Swapping side chains on a nanobody against a CBS domain-containing protein

The target was a CBS domain-containing protein: MLPQLEEIEKRRKSLDLSQKELAKMVGVSQSMIAKIETGRINPSYTKTKDIFDLFESLEKKRETKIGEILEGKVVGIQKNDTVSKATRIMNDTGYSQLPVFDGTRIVGSITEKTVLNQILVRKDPKQLSTVTVELIMEDAFPTVNEDTPITVISSLLQYSQAVLVTKKGHIRGIVTKADLLKFVSKH

The starting nanobody, numbered sequentially rather than by an antibody scheme: QVQLVESGGGLVQAGGSLRLSCAASGYTFSIDAMGWFRQAPGKEREGVAAMMDDDDGALYADSVKGRFTISRDKGKNTVYLQMDSLKPEDTATYYCAARVEDPGGRYRTQWGQGTQVTVSS

Computed backbone of the complex, before any changes:
């Protein structure tokens, strides 16, 4: 038994969807969604089912927590390690970025771009073997707990190359856009 | 004096390949790193790829990763850039750079003269 049509506006809004976005997803005009929500038309049973099936699917995806899809160990580097070591780790792992630690505390980040631009134009006249990560590192990646929905992670990844995930104050994982794309492509 | 000599630039059709080389000649105490930068007209110079002396690893700009390969002949102080799957946006003057030690034990960047790479559509 399908829900009441009056629920469409409420559930659409709770999913942060515009009428235009909903219309595009179910293959109708924005005008048709507006008329349905104001009670001016009744959609077919099939179209009504399509709308509510979409809501159920999207509500389910919003419930997935980042901790459910994390894999592997966090690979990082200490602030006093050399830039040469960071390069080796990035090459061995294929990662383009690393979190930077001071002991267990996150203090920054380093990327392939950072190292590439620094190693040949660095003004400091010292040999590169003495350059530590903390001398060139950037700000730390954003941090969230493992119960954070993946939709929040996706939003943060618009502004950061990675997001760190914690459990009870300890780093549990790191997430990139590639990691989320791999999860989506499996579904 | 240390000189860096680039070779291998030229005109190539999109999808083609070129191999750049850069050899350090003249007297030097040591070289910490070698690599490639590029500059298109009206653009800022950007790093393309590099290798450090104490590491076999390579660093790449995101725009060339997977298409370009840097390699090195340590015995000749020579670095190579294999450029595959070339695109018109790769058109630029390509500069070799090396971080070299001066007689006083201080490091500085030495630049080559540049070689033109033009990728036609």
């Amino acid at each position: 038994m399908l829900p009441q049509l009056e629920e469409i506006e409420k559930r659409r809004k709770s999913l942060d969807l515009s009428q235009k976005e909903l219309a595009k997803m179910v293959g109708v005009s924005q005008s048709m969604i507006a008329k349905i929500e104001t009670g001016r038309i009744n959609p077919s049973y099939t179209k009504t089912k399509d709308i509510f099936d979409l809501f159920e699917s999207l509500e389910k995806k919003r419930e997935t927590k980042i901790g459910e899809i994390l894999e592997g160990k966090v690979v990082g580097i200490q602030k006093n390690d050399t830039v040469s070591k960071a390069t080796r780790i990035m090459n061995d792992t294929g990662y383009s970025q690393l979190p930077v630690f001071d002991g267990t505390r996150i203090v920054g980040s380093i990327t392939e771009k950072t190292v590439l631009n620094q190693i040949l134009v660095r003004k400091d006249p010292k040999q590169l073997s003495t350059v530590t990560v903390e001398l060139i590192m950037e700000d730390a990646f954003p941090t969230v707990n493992e119960d954070t929905p993946i939709t929040v992670i996706s939003s943060l990844l618009q502004y950061s190359q990675a997001v760190l995930v914690t459990k009870k104050g300890h780093i549990r994982g790191i997430v990139t856009k590639a990691d989320l794309l791999k999860f989506v492509s499996k579904h | 004096q240390v000189q860096l000599v680039e070779s291998g630039g030229g005109l190539v059709q999109a999808g083609g390949s070129l191999r750049l080389s850069c050899a350090a000649s003249g007297y030097t105490f040591s070289i910490d790193a070698m690599g490639w930068f590029r500059q298109a007209p009206g653009k800022e110079r950007e790093g393309v790829a590099a290798m450090m002396d104490d590491d076999d690893g390579a660093l790449y700009a995101d725009s060339v990763k997977g298409r370009f390969t840097i390699s090195r002949d340590k015995g000749k102080n020579t670095v190579y850039l294999q450029m595959d799957s070339l695109k018109p946006e790769d058109t630029a003057t390509y500069y070799c750079a090396a971080r070299v030690e001066d007689p006083g034990g201080r490091y500085r960047t030495q630049w080559g003269q540049g070689t033109q790479v033009t990728v036609s559509s």

All structures and changes in binding were computed predictions, not laboratory measurements.

The first design was p.Tyr107Trp/p.Arg108Ser, in the binder's CDR3 loop. Tyr107 lay against target Lys126 and Gln127 and shared a backbone hydrogen bond with Pro125, while binder Arg108 had no stable partner. Adding these swaps was predicted to make binding tighter, and both were carried forward. Trp107 kept the tyrosine's contacts and also rested on target Pro125, whereas Ser108 stayed free. The broader ring probably covered this target loop better, though the swaps were not tested separately.

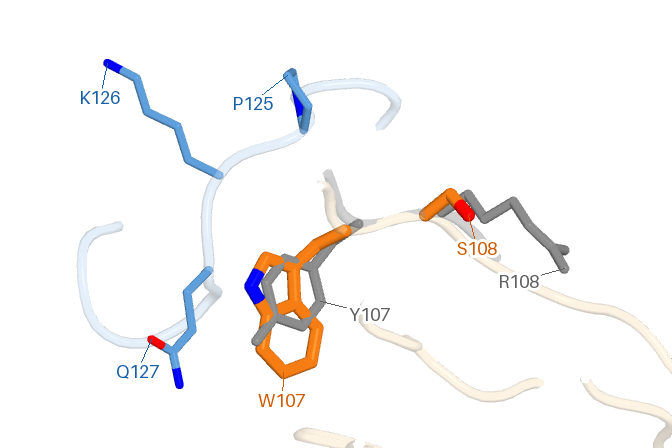
The p.Tyr107Trp/p.Arg108Ser swaps by target Pro125, Lys126 and Gln127, with old side chains gray, new ones orange and target residues blue. Dashes in these pictures mark polar contacts in a single prediction; the discussion ignores those that don't recur across predictions.

Next came p.Ala58Asn/p.Arg99Val. Ala58 in CDR2 hydrogen-bonded through its backbone to target Asn91, and Arg99 in CDR3 bonded to the backbone of target Arg122, Asp124 and Lys126. When assessed, the design underperformed the running best in the model. Asn58 retained the backbone bond, but Val99 touched only target Leu120, and binder Trp107 lost its bond to target Pro125. The short valine may have offered too little in exchange for the arginine's hydrogen bonds.

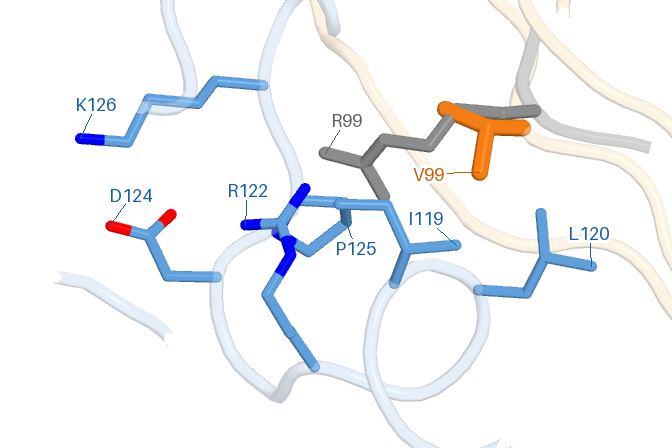
The p.Arg99Val swap near target Leu120, Arg122, Asp124 and Lys126.

In p.Leu59Ala/p.Arg106Lys, the original Leu59 of CDR2 sat against target Thr87, Glu112, Val115 and Leu116, and Arg106 of CDR3 against target Pro125. The predicted effect on binding was about neutral, and the running best stood. Lys106 still met target Pro125, while Ala59 reached only target Glu112 and Val115. New contacts elsewhere, including binder Phe37 with target Leu116, perhaps offset the smaller side chain.

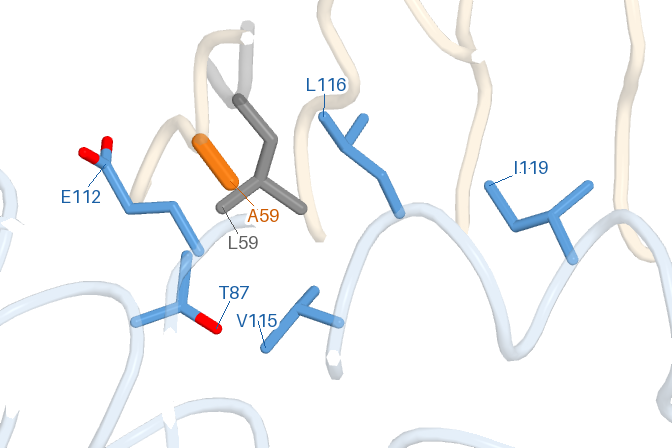
The p.Leu59Ala swap among target Thr87, Glu112, Val115 and Leu116.

The design p.Gly57Leu/p.Arg99Leu replaced a CDR2 glycine that grazed target Thr87 and Asn91, along with the arginine bonded to the target loop's backbone. It behaved as an improved binder in the prediction and became the running best. Leu57 lay along target Ser84, Thr87 and Arg88, Leu99 met target Leu128, and binder Asp55 gained a salt bridge to target Arg88. The arginine's hydrogen bonds were thus dispensable here. Filling the space beside the target helix, reaching a hydrophobic partner that valine had missed, or both could have paid for their loss.

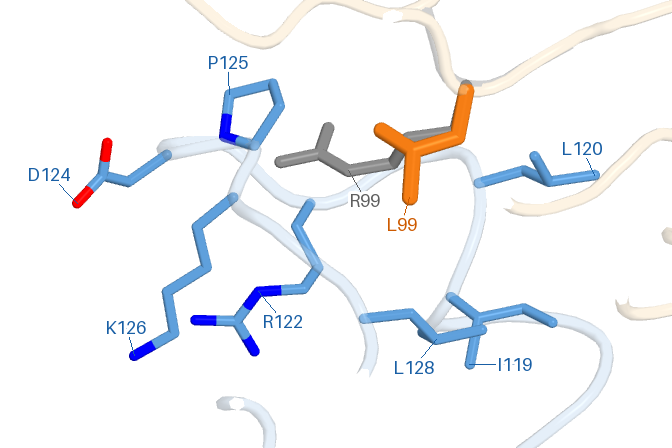
The p.Arg99Leu swap near target Arg122, Asp124, Lys126 and Leu128.

Before p.Asp32His/p.Trp107Leu, Asp32 in CDR1 touched target Leu128 and hydrogen-bonded to its backbone, while Trp107 covered target Pro125, Lys126 and Gln127. Against the running best, the pair was predicted to leave a far poorer binder. His32 made no lasting contact, and Leu107 kept only target Pro125. Losing both a carboxylate suited to backbone amides and a broad aromatic surface probably loosened the hold on this stretch.

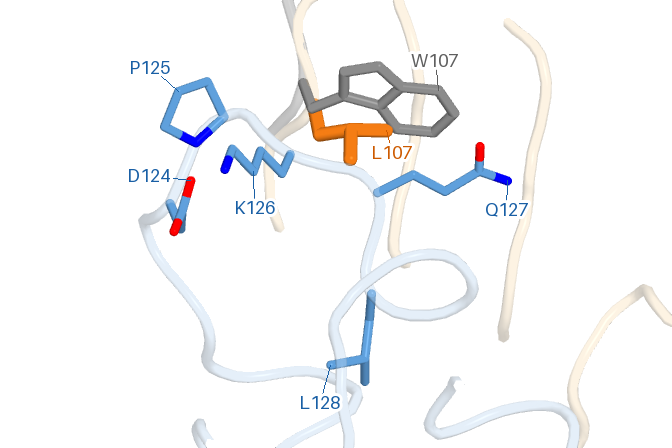
The p.Trp107Leu swap beside target Pro125, Lys126 and Gln127.

With p.Asp32Glu/p.Asp55Ser/p.Leu59Tyr, the contacts in play were Asp32's bond to target Leu128, Asp55's salt bridge to target Arg88 and Leu59's seat around target Val115. The variant was modelled as a much worse binder than the running best. The nanobody docked differently, with Glu32 bonding to target Thr87, Ser55 to target Glu112, and Tyr59 lying on target Lys113, Leu116, Asn117 and Leu120. The larger side chains may not have fitted the original arrangement, but no single swap could be blamed.

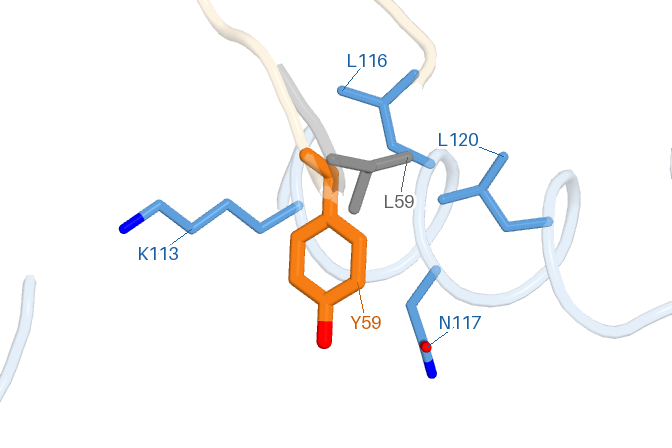
The p.Leu59Tyr swap by target Lys113, Leu116, Asn117 and Leu120, with the old binder laid onto the new pose.

The design p.Leu57Val/p.Leu59Gln altered two CDR2 leucines, the first against target Ser84, Thr87 and Arg88, the second against target Thr87, Glu112, Val115 and Leu116. Adding these swaps was expected to make binding much weaker. The binder shifted, Val57 lost steady contact, and Gln59 only brushed target Leu116. Shortening one leucine while making its neighbor polar likely removed too much hydrophobic packing at once.

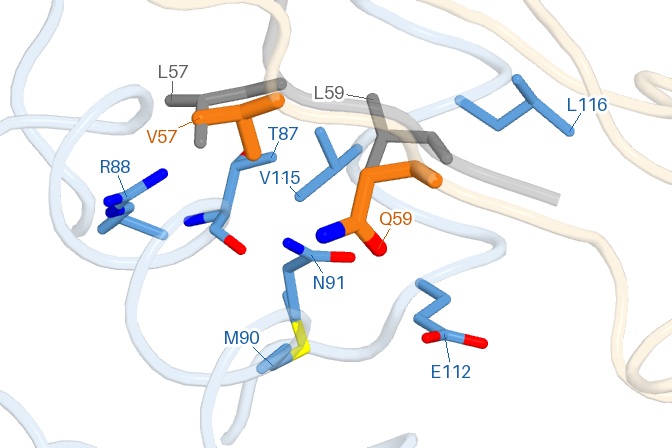
The p.Leu57Val/p.Leu59Gln swaps near target Thr87, Arg88, Val115 and Leu116.

In p.Met34Arg/p.Leu59Val/p.Leu99Pro, Met34 of CDR1 had skimmed target Leu120, Leu59 had occupied its usual patch, and Leu99 had touched target Leu128. On assessment, predicted binding fell far below the running best. Val59 kept the leucine's partners, but neither Arg34 nor Pro99 engaged the target, and binder Asp32 let go of target Leu128. This suggested that the new charge or the proline's backbone constraint mattered more than the valine.

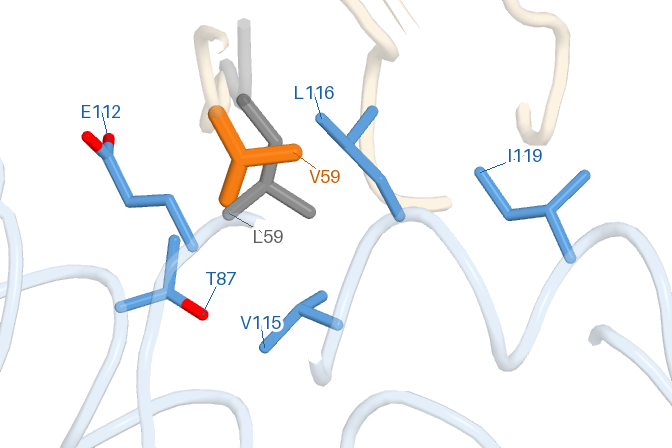
The p.Leu59Val swap among target Thr87, Glu112, Val115 and Leu116.

Then came p.Met52Trp/p.Asp56Gly/p.Arg106Glu. Met52 in CDR2 nestled among target Val83, Ser84, Thr87, Ile119 and Leu128, while binder Asp56 and Arg106 had no consistent partners at this stage. The computed effect on binding was favorable, and all three swaps entered the running best. Trp52 contacted target Val83, Thr87, Val115, Leu128 and Ser129, adding a hydrogen bond to Thr87. Glu106 met target Lys123 and Asp124, Gly56 stayed free, and binder Asp32 gained bonds to target Gln127 and Ser129. Tryptophan plausibly suited this largely hydrophobic site because its ring combines bulk with a hydrogen-bond donor, although the gain belonged to the set.

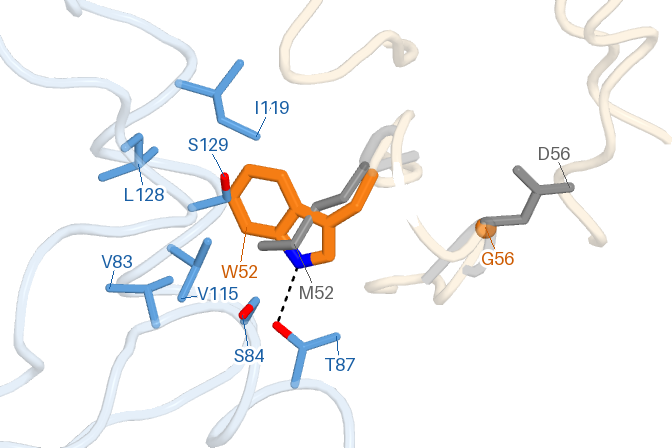
The p.Met52Trp/p.Asp56Gly swaps with target Val83, Thr87, Val115, Leu128 and Ser129.

The design p.Trp107Pro/p.Ser108Leu changed CDR3, where Trp107 now bonded backbone to backbone with target Asp124 and lay on Lys126 and Gln127, and Ser108 touched target Lys123. It behaved in the model as a severely compromised binder. Pro107 sat against target Lys123, Asp124 and Pro125 without the backbone bond, and Leu108 found no regular partner. Proline lacks both an amide hydrogen and a wide ring face, either of which might have mattered.

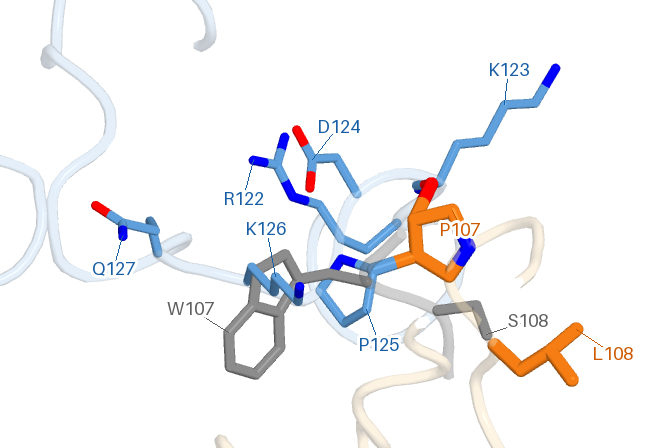
The p.Trp107Pro/p.Ser108Leu swaps along target Arg122 to Gln127.

In p.Trp52Phe/p.Leu57Ile/p.Ser108Ile, Trp52 had filled its site and bonded to target Thr87, Leu57 had lain on target Thr87, Arg88 and Asn91, and Ser108 had met target Lys123. Against the running best, these swaps were predicted to leave a poorer binder. Each new residue kept the same packing partners, but Phe52 could not make the hydrogen bond, and binder Glu106 lost target Asp124. The missing bond was a plausible cause, though it was not isolated.

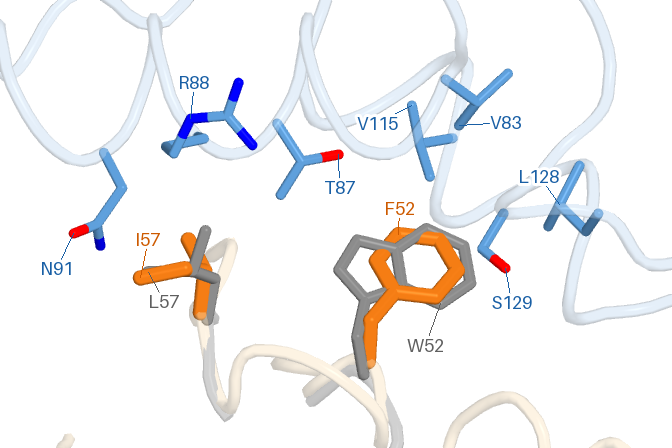
The p.Trp52Phe/p.Leu57Ile swaps near target Val83, Thr87, Arg88 and Asn91.

The swaps p.Ala33Ser/p.Leu57Lys/p.Glu106Gln affected a CDR1 alanine in glancing contact with target Ile119, the leucine beside target Arg88, and the glutamate against target Lys123 and Asp124. This variant was computed to be a far worse binder than the running best. It could not be placed reliably on the target, so no contacts explained the result. Repulsion between binder Lys57 and target Arg88 remained only a guess.

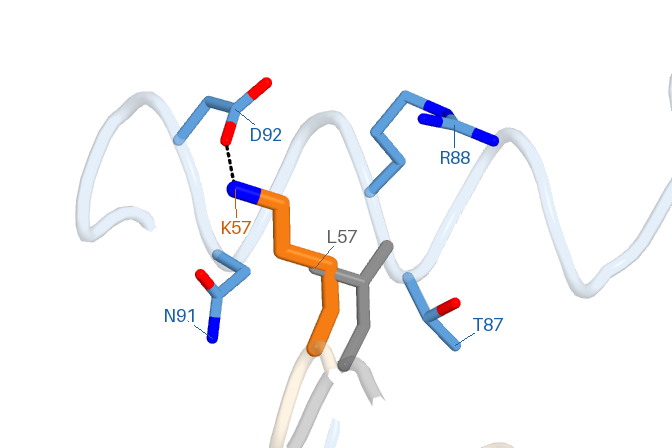
The p.Leu57Lys swap with target Thr87, Arg88, Asn91 and Asp92.

Before p.Asp32Glu/p.Leu57Ser/p.Thr109Val, Asp32 hydrogen-bonded to target Gln127, Leu128 and Ser129, and Leu57 rested on the target helix around Arg88. Thr109 in CDR3 bonded to the backbone of target Ile119 and, through its own backbone, to that of target Arg122. Adding the swaps was predicted to weaken binding greatly. Glu32 merely leaned on target Gln127, while Ser57 and Val109 made only faint contact. Glutamate was probably too long for the aspartate's bonds, serine too small to cover the helix, and valine short of a hydroxyl.

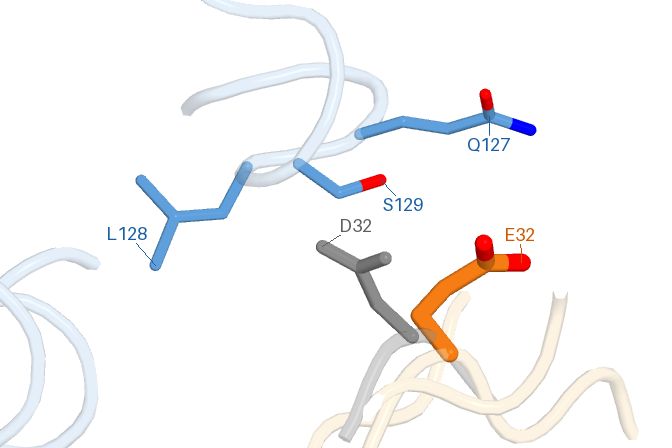
The p.Asp32Glu swap beside target Gln127, Leu128 and Ser129.

The design p.Asp32Glu/p.Leu59Met/p.Thr109Asp replaced the same two hydrogen-bonding residues and the leucine seated between target Thr87 and Leu116. When assessed, it greatly underperformed the running best in predicted binding. The nanobody adopted another pose, with Glu32 unengaged, Met59 on target Lys113, Leu116 and Asn117, and Asp109 against target Lys126 and near Asp124. Lost hydrogen bonds and the neighboring negative charges may both have contributed.

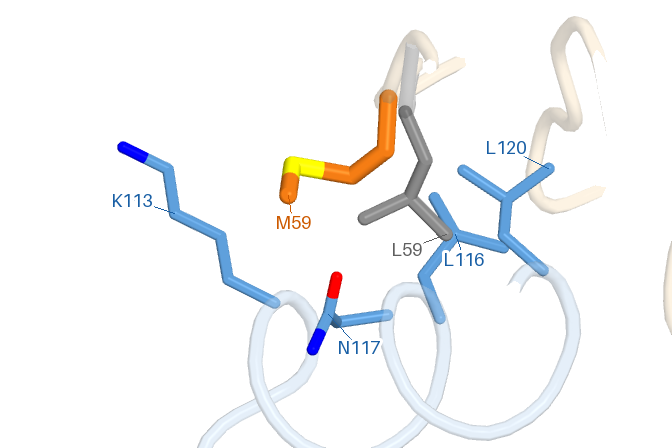
The p.Leu59Met swap by target Lys113, Leu116, Asn117 and Leu120, with the old binder superimposed on the new pose.

With p.Asp32Gln/p.Thr109Ala, only those two polar residues changed, one bonded to target Gln127 through Ser129 and the other to target Ile119 and Arg122. The modelled effect on binding was strongly unfavorable. The binder settled differently, with Gln32 bonding to target Asn91 and Ala109 scarcely reaching target Lys126. Since CDR2 was unaltered, one or both of the original residues probably helped fix the orientation.

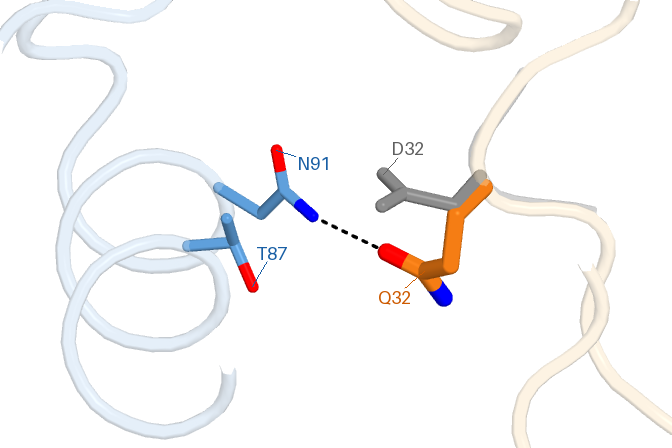
The p.Asp32Gln swap by target Thr87 and Asn91, with the old binder overlaid on the new pose.

In p.Leu57Phe/p.Leu59Pro/p.Ser108Val, the leucines had spanned the target helices bearing Thr87 and Val115, and Ser108 had touched target Lys123. The variant behaved as a heavily compromised binder in the prediction. Phe57 kept only target Thr87, Pro59 only target Glu112 and Leu116, and Val108 no persistent contact. A rigid ring and a proline probably followed the helices less closely than the leucines had.

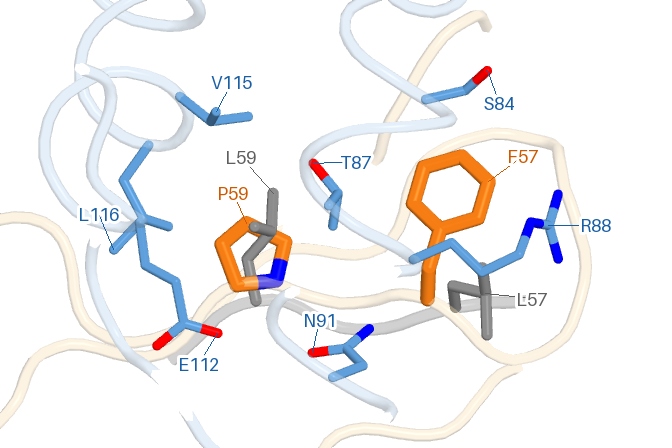
The p.Leu57Phe/p.Leu59Pro swaps near target Thr87, Arg88, Glu112 and Leu116.

The best design overall carried p.Met52Trp/p.Asp56Gly/p.Gly57Leu/p.Arg99Leu/p.Arg106Glu/p.Tyr107Trp/p.Arg108Ser. It was predicted to bind far better than the starting nanobody, through a confidently modelled interface.

Its sequence: QVQLVESGGGLVQAGGSLRLSCAASGYTFSIDAMGWFRQAPGKEREGVAAMWDDDGLALYADSVKGRFTISRDKGKNTVYLQMDSLKPEDTATYYCAALVEDPGGEWSTQWGQGTQVTVSS

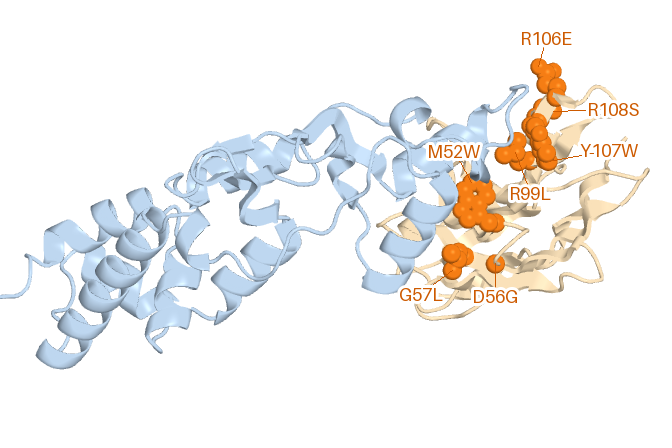
The whole final complex, with the target pale blue, the binder pale orange and side chains that differ from the start as orange spheres.

Against this target, the predictions favored hydrophobic CDR2 side chains on the helices: Trp52 between target Val83 and Leu128 with a hydrogen bond to Thr87, Leu57 beside target Arg88, and Leu59 on target Val115 and Leu116, where alanine was tolerated in one design. Along the target stretch from Ile119 to Ser129, they favored short hydrogen-bonding residues at binder Asp32 and Thr109, a broad aromatic ring at binder Trp107, and a leucine at binder position 99. The unchanged framework added Phe37 and Trp111 against target Leu120, and a salt bridge from binder Lys65 to target Glu112.

The predictions disfavored designs that replaced binder Asp32, Leu57 or Thr109, even conservatively, shrank either introduced tryptophan, or put proline at binder positions 59, 99 or 107. Because every design combined swaps, these preferences were best supported where they recurred, as at binder positions 32 and 57.